The target is the chromosomal replication initiator DnaA C-terminal domain-containing protein from bacteria.

Target sequence: MPDHIHKEIPQQRSLGKSVEPEKVLEKAAGILNCDLDDIRHLRRISRSTKDDRDLLVYLIWKTCMLPNKGTGRLFGMTYSAVSHILSSMRTRMQKEYDLRAKYKHIYSLCKM

Starting nanobody, numbered sequentially: EVQLVESGGGLVQAGGSLRLSCVASGITIRNSVLAWYRQPPGNERDWVATIRKRLIYYADSVKGRFTVSRDNAKNTLYLQMNSLEPEDTATYYCWDLKRTIWGQGTLVTVSS

This is the structural model for those sequences.
């Protein structure tokens, strides 16, 4: 398993553990050109915006190591909504090359 | 249908310059997050540069030598490559982050 993508303990600390989750989220959303106010306040959002939201939820959870409740507060959603998104995204990351490439691209830009 | 078409590749001597073009259709590049990637022979695709709004990000290996620009009227993204080295030899791809769409690529060969 690549050291910087996901390690059980140390490598995520350079991105998530040493920085505030809100700052990571703002940077990642900016890279996606994704409106966080729409995500947090509008319950009816386009499919494209939903896909980006789900990717951001996954990124924050994986790199900042927040529990689902804390992740929910960042996005204005319930614990159970976060849990559902993460379950779906984990499966999609295993199956979809383009989604993994998009994730890796955003992650790399966030390190800069 | 969204398409990205690269052109401008060719054979060039070390120290030389080339300008690559990526013509987009089906999207407006002004509002898109676009990137250049390259795939050296027998290797994986490597990130080169990304443009988002007025922000341009470069891989360390190309900073100072490569410049990204846009022509919104022509819906075209450019990569100006200066001071080319043999390790810059690769197929260069244009990529749309949001839709994860790749162009077909244009080959750049830098001879010593």
């Amino acid at each position: 398993m690549p050291d910087h993508i996901h390690k059980e303990i140390p490598q995520q600390r350079s991105l998530g553990k040493s920085v505030e989750p809100e700052k990571v989220l703002e940077k990642a959303a900016g890279i996606l050109n994704c409106d966080l106010d729409d995500i947090r306040h509008l319950r009816r959002i386009s499919r494209s915006t939903k896909d980006d939201r789900d990717l951001l939820v996954y990124l924050i959870w994986k790199t900042c190591m927040l529990p689902n409740k804390g992740t929910g507060r960042l996005f204005g959603m319930t614990y159970s909504a976060v849990s559902h998104i993460l379950s779906s995204m984990r499966t999609r990351m295993q199956k979809e090359y383009d989604l993994r490439a998009k994730y890796k691209h955003i992650y790399s830009l966030c390190k800069m | 249908e969204v398409q990205l078409v690269e052109s401008g590749g060719g054979l060039v001597q070390a120290g030389g310059s080339l300008r690559l073009s990526c013509v987009a259709s089906g999207i407006t590049i002004r509002n898109s997050v676009l990137a250049w990637y390259r795939q050296p022979p027998g290797n994986e695709r490597d990130w080169v540069a990304t443009i988002r709004k007025r922000l341009i990000y470069y891989a360390d290996s190309v900073k100072g030598r490569f410049t990204v620009s846009r022509d919104n009227a022509k819906n075209t993204l450019y990569l100006q490559m200066n001071s080319l080295e043999p390790e810059d030899t690769a197929t260069y791809y244009c990529w749309d982050l949001k839709r994860t769409i790749w162009g077909q690529g244009t080959l750049v060969t830098v001879s010593s």

All structures and binding effects here are computed predictions, not experimental measurements.

## Candidate 1

What does T50→K in the binder's CDR2 do?

Result: The candidate is a much poorer predicted binder than the starting design, which remains the reference for comparison. T50 hydrogen-bonds to target H105, whereas the lysine variant cannot be placed reliably. A long, charged side chain may not fit here.

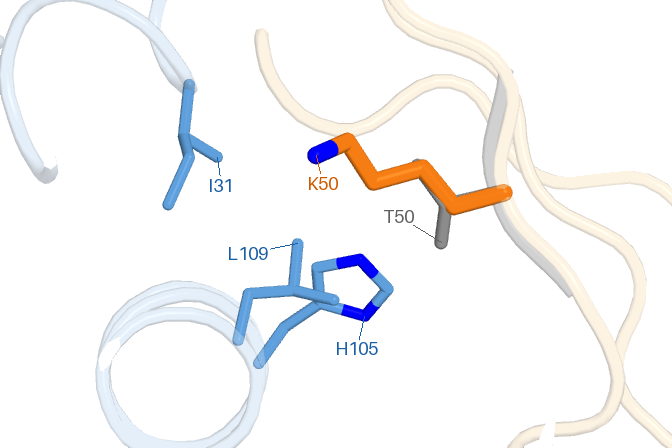
T50→K laid onto the reference pose near target I31, H105 and L109, with the old side chain gray, the new orange and target residues blue. Here and below, any dashes link polar atoms that lie close in one sampled model; the discussion ignores those that don't recur across predictions.

## Candidate 2

How do W95→F and T100→Y in CDR3 fare?

Result: They give a much poorer predicted binder, and the reference stays. W95 rests against target K102 and H105, and T100 against target D98 and K102. The new pose is uncertain, and neither replacement can be singled out.

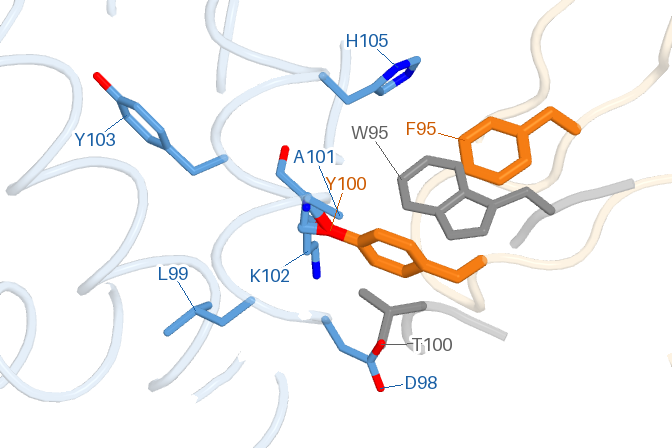
W95→F and T100→Y with target D98, A101, K102 and H105.

## Candidate 3

What follows from K53→R in CDR2 with K98→I in CDR3?

Result: This is a poorer predicted binder, with no dependable pose, and is set aside. K53 only grazes target N33, but K98 forms a salt bridge with target D52. Isoleucine cannot pair with that charge, which may contribute.

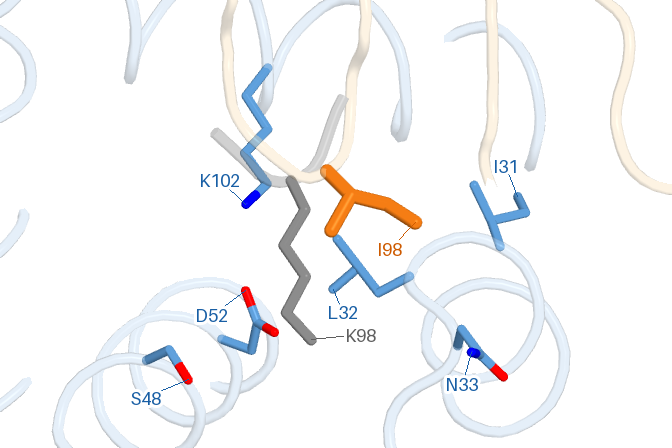
K98→I with target L32, D52 and K102.

## Candidate 4

What about A35→H in CDR1 with Y58→G in CDR2?

Result: A much poorer predicted binder emerges, leaving the reference unchanged. A35 and Y58 merely brush target H105 and M112, respectively, and the variant's placement is unclear. Histidine might crowd the interface, or glycine loosen the binder's backbone.

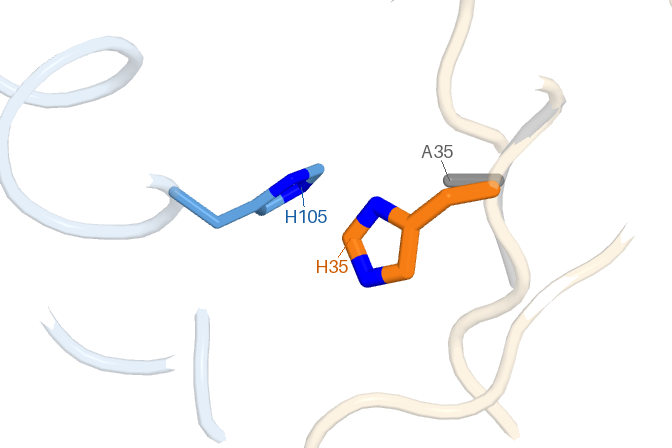
A35→H laid onto the reference pose beside target H105.

## Candidate 5

How does the binder take V33→I in CDR1 and Y57→W in CDR2?

Result: It becomes a much poorer predicted binder, so both are dropped. V33 hardly reaches target I31, while Y57 lies against target L109. Both replacements add bulk, but without a trustworthy pose, crowding is only a guess.

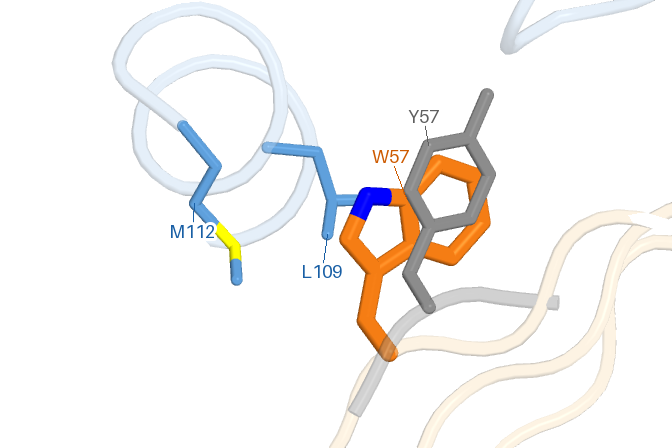
Y57→W with target L109 and M112.

## Candidate 6

What happens with W95→Y and K98→N in CDR3?

Result: The reference stands, as this is a much poorer predicted binder. Tyrosine offers target K102 and H105 a smaller ring, and neutral asparagine cannot keep the salt bridge to target D52. Either could matter, and the pose is unresolved.

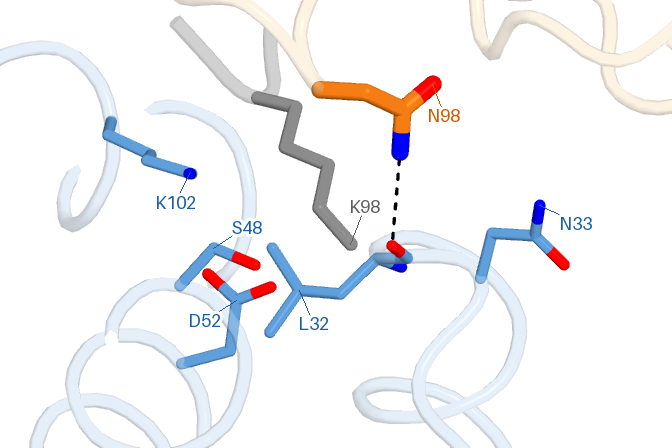
K98→N with target L32, D52 and K102.

## Candidate 7

What does R52→N in CDR2 do?

Result: It yields a better predicted binder and becomes the reference. Asparagine keeps the hydrogen bond to the backbone of target G30 while giving up arginine's packing against G30 and I31. Binder V33 now meets target L32 and N33, and binder K53 gains a backbone hydrogen bond with N33. The shorter side chain probably lets these loops settle closer.

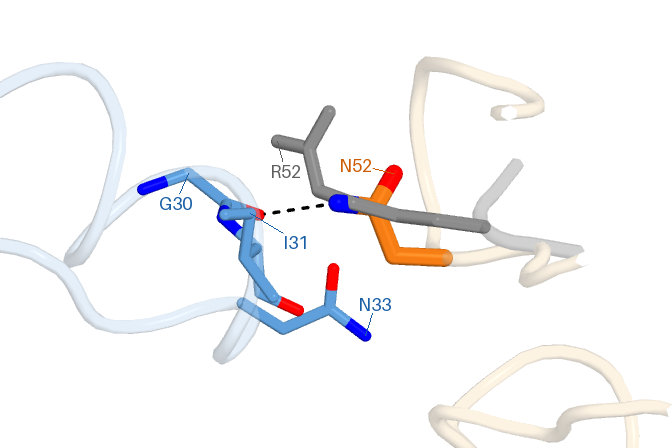
R52→N with target G30, I31 and N33.

## Candidate 8

How do A35→L in CDR1 and T100→S in CDR3 fare?

Result: Together they make a much poorer predicted binder and are discarded. L35 presses against target H105, as binder W47 now does, but binder Y37 loses its packing there. S100 still touches target D98, without threonine's hydrogen bond to it or contact with target K102.

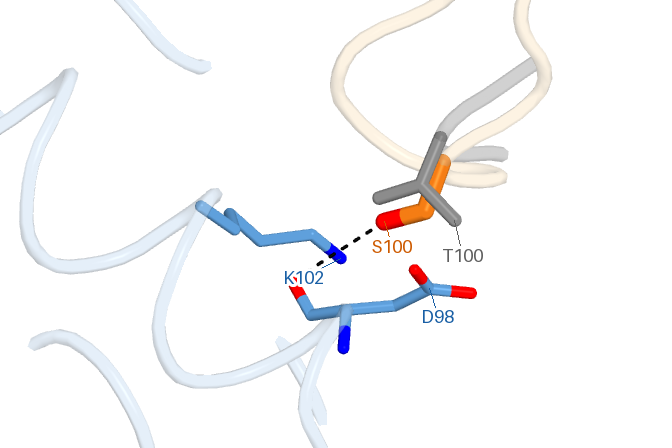
T100→S with target D98 and K102.

## Candidate 9

What comes of A35→L in CDR1 with L97→F in CDR3?

Result: This pair is a much poorer predicted binder and is not kept. A35 skims target H105, and L97 sits against target K102 and H105. Enlarging both may overfill that space, though no reliable pose shows it.

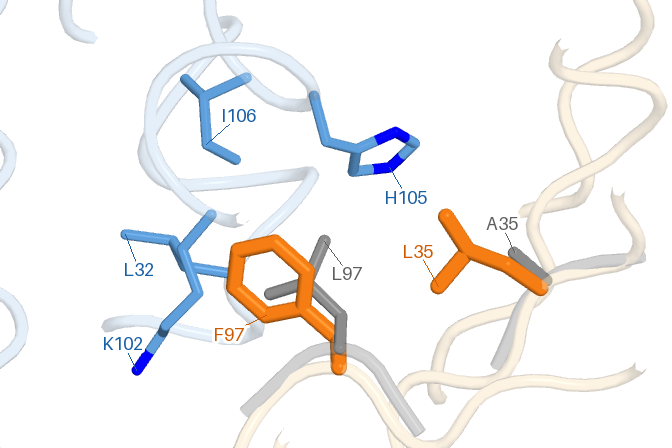
A35→L and L97→F with target L32, K102, H105 and I106.

## Candidate 10

What about V33→T in CDR1 with Y57→L in CDR2?

Result: The candidate is a better predicted binder, and both replacements enter the reference. Valine touched target L32 and N33; similarly sized threonine contacts target I31 and hydrogen-bonds to its backbone. Position 57 keeps I31 and trades target L109 for K27.

Binder R54 gains target N33 and a hydrogen bond to the C34 backbone, and binder L55 reaches target G30. These gains apparently outweigh the loss of hydrogen bonds from binder K53 and K98 and of K98's salt bridge. Neither replacement can take sole credit.

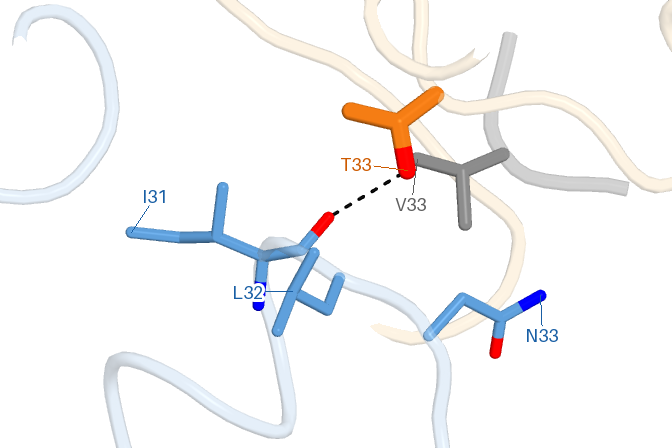
V33→T with target I31, L32 and N33.

## Candidate 11

What does L97→F in CDR3 do alone?

Result: It gives a much poorer predicted binder, so leucine stays. Phenylalanine keeps target L32, K102 and H105 and adds I106, but both it and binder L57 lose target I31. The rigid ring may fit this largely hydrophobic patch less well.

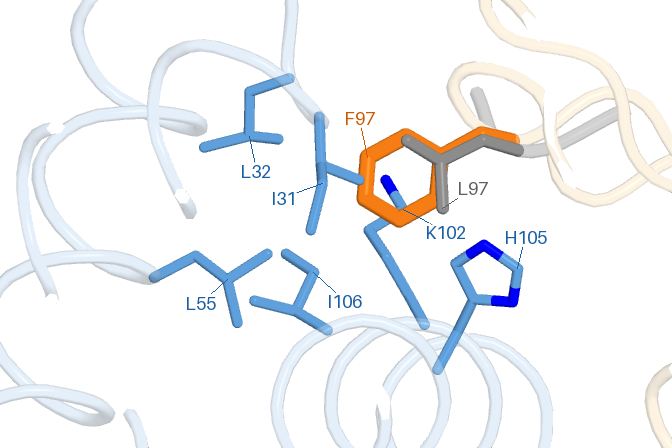
L97→F with target I31, L32, K102, H105 and I106.

## Candidate 12

How do L55→W in CDR2 and T100→Y in CDR3 fare?

Result: The outcome is a much poorer predicted binder, and neither is retained. L55 covers target G30 and I31, and T100 hydrogen-bonds to target D98. Large rings may disturb these close contacts, but the variant's position is uncertain.

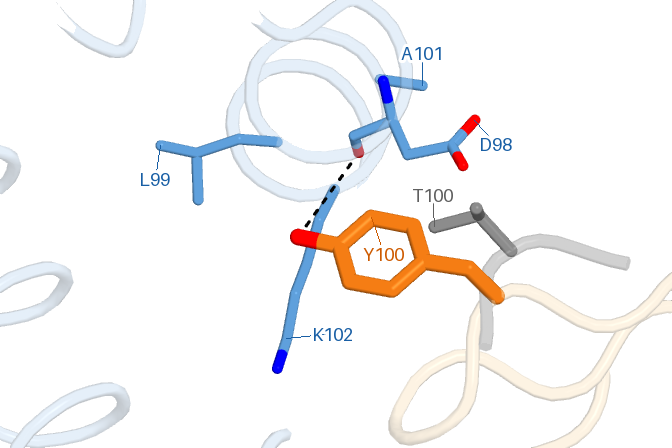
T100→Y with target D98, A101 and K102.

## Candidate 13

What follows from N52→Q and R54→W in CDR2?

Result: They produce a much poorer predicted binder, and the reference holds. Q52 touches target I31 but lacks asparagine's hydrogen bonds to the G30 and I31 backbone. W54 finds no lasting contact, giving up target N33 and C34. Binder L55 and L57 also lose I31, and K98's restored salt bridge evidently does not compensate.

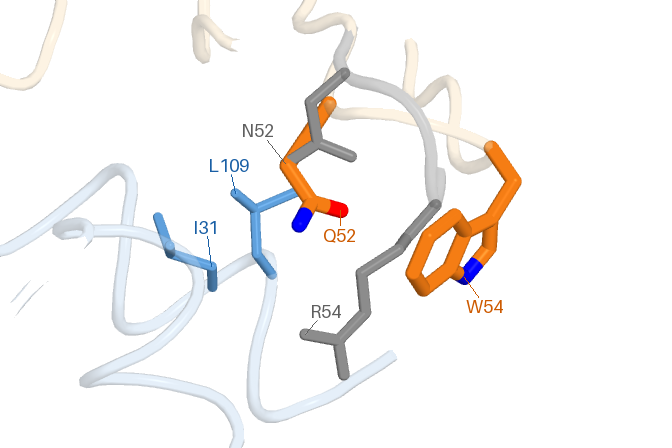
N52→Q and R54→W near target I31 and L109, with the old binder laid onto the new pose.

## Candidate 14

What happens with T50→Y and R54→Y in CDR2?

Result: This much poorer predicted binder is set aside. T50 hydrogen-bonds to target H105, and R54 to the backbone of target C34. Tyrosine's hydroxyl may be misplaced for either bond, though the pose is too uncertain to tell.

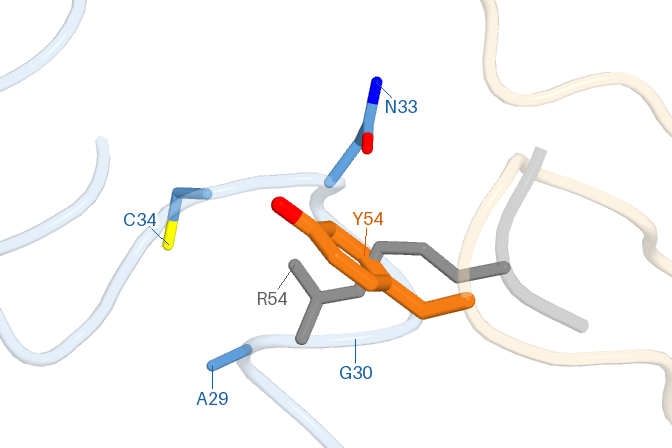
R54→Y with target G30, N33 and C34.

## Candidate 15

What does A35→L in CDR1 do alone?

Result: It makes a much poorer predicted binder, so alanine stays. Leucine gains contact with target H105, but binder T50 loses its hydrogen bond there, and binder T33 and L97 lose packing against target I31 and L32, respectively. Alanine seems to leave room that its neighbors need.

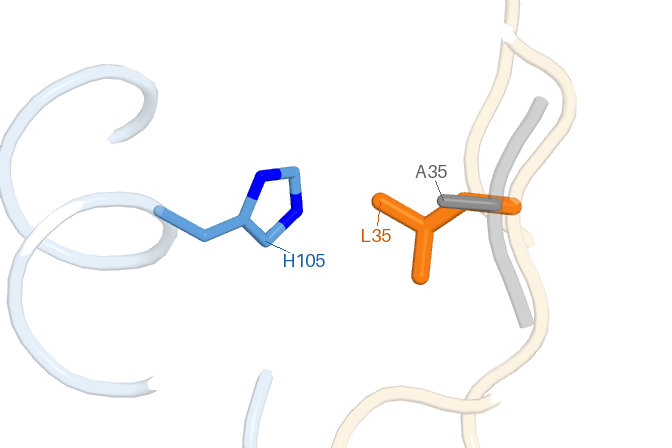
A35→L beside target H105.

## Candidate 16

How do L55→Q in CDR2 and T100→K in CDR3 fare?

Result: A much poorer predicted binder results, with no settled pose, and both are dropped. Glutamine puts a polar group where leucine covered target G30 and I31. Lysine might pair with target D98, as threonine's hydroxyl did, but could be repelled by target K102.

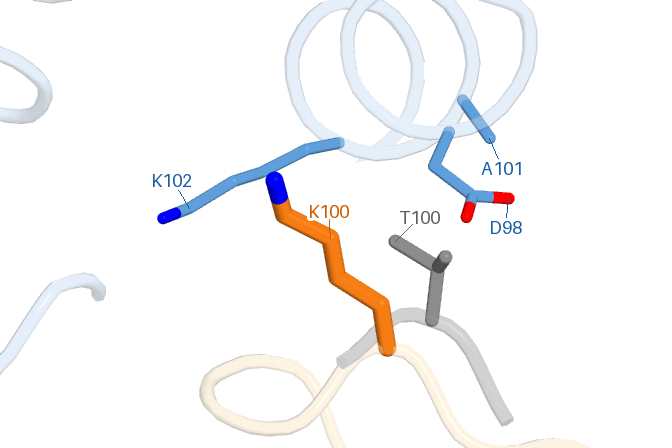
T100→K with target D98, A101 and K102.

## Candidate 17

What comes of Y58→M in CDR2 with K98→R in CDR3?

Result: This is a better predicted binder and the new reference. Methionine, like tyrosine, only brushes target M112. Where lysine grazed target S48 and K102, arginine forms a salt bridge with target D52 and a hydrogen bond to the L32 backbone, despite K102's like charge nearby. Its broad charged tip plausibly helps, but the replacements are not tested separately.

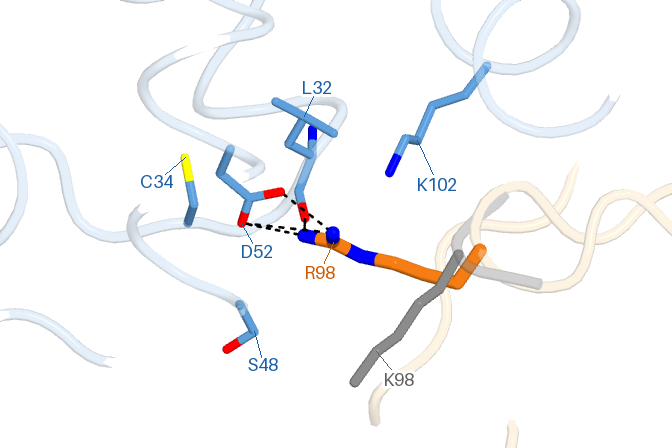
K98→R with target L32, D52 and K102.

## Candidate 18

What does L97→Q in CDR3 do?

Result: It gives a much poorer predicted binder, and leucine is kept. Glutamine hydrogen-bonds to the backbone of target I31 and retains L32 and K102, but loses H105 and I106. Binder Y37 also loses its hydrogen bond to H105. The new polar bond apparently cannot replace hydrophobic packing.

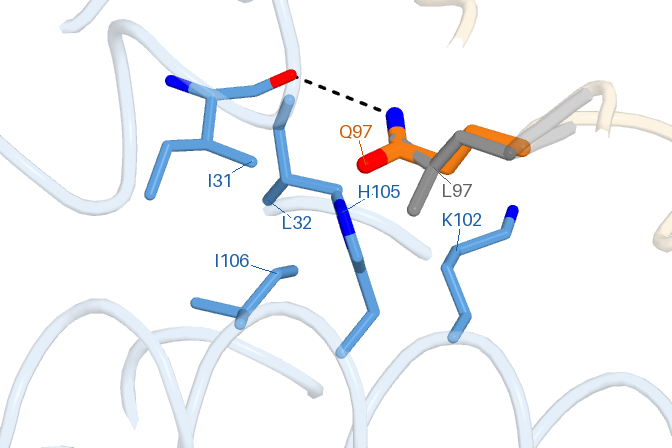
L97→Q with target I31, L32, K102, H105 and I106.

## Candidate 19

What does N52→K in CDR2 do?

Result: The candidate is a much poorer predicted binder that cannot be positioned reliably, so asparagine stays. Lysine probably cannot reproduce the short amide's hydrogen bonds to the backbone of target G30 and I31.

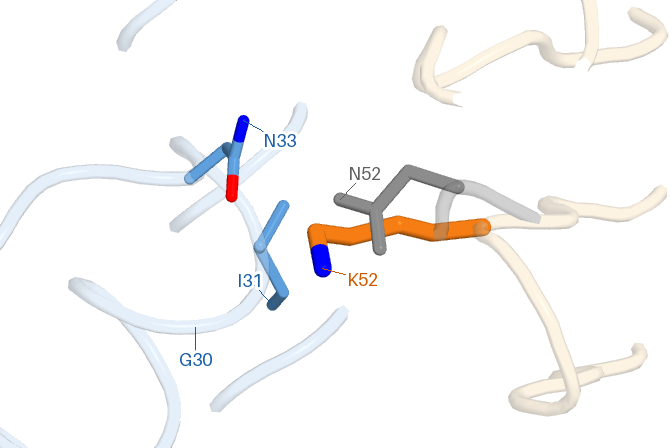
N52→K with target G30, I31 and N33.

## What the predictions favor

Candidate 17 is the best overall, a much better predicted binder than the start, with a confidently modelled interface. It carries V33→T, R52→N, Y57→L, Y58→M and K98→R.

Final sequence: EVQLVESGGGLVQAGGSLRLSCVASGITIRNSTLAWYRQPPGNERDWVATINKRLILMADSVKGRFTVSRDNAKNTLYLQMNSLEPEDTATYYCWDLRRTIWGQGTLVTVSS

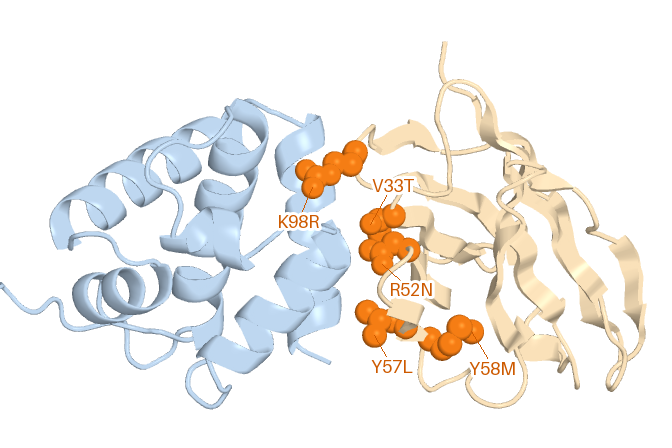
The final complex, with the target pale blue, the binder pale orange and side chains that differ from the start as orange spheres.

Along target G30 to C34, the predictions favor hydrogen bonds to the backbone, from compact polar side chains at binder 33 and 52 and arginines at 54 and 98. R98 also pairs with target D52. Binder L55 and L57 cover target I31.

Around target H105, they favor hydrogen bonds from binder Y37 and T50, a broad ring at W95, and leucine at 97 spanning target L32, K102, H105 and I106. Binder W47 covers target L109 and M112, and T100 hydrogen-bonds to target D98.

Single replacements argue against leucine at binder 35, lysine at 50 or 52, and phenylalanine or glutamine at 97. Paired replacements suggest, less firmly, avoiding aromatic rings at 54, 55 and 100, smaller rings at 95, and loss of the positive charge at 98.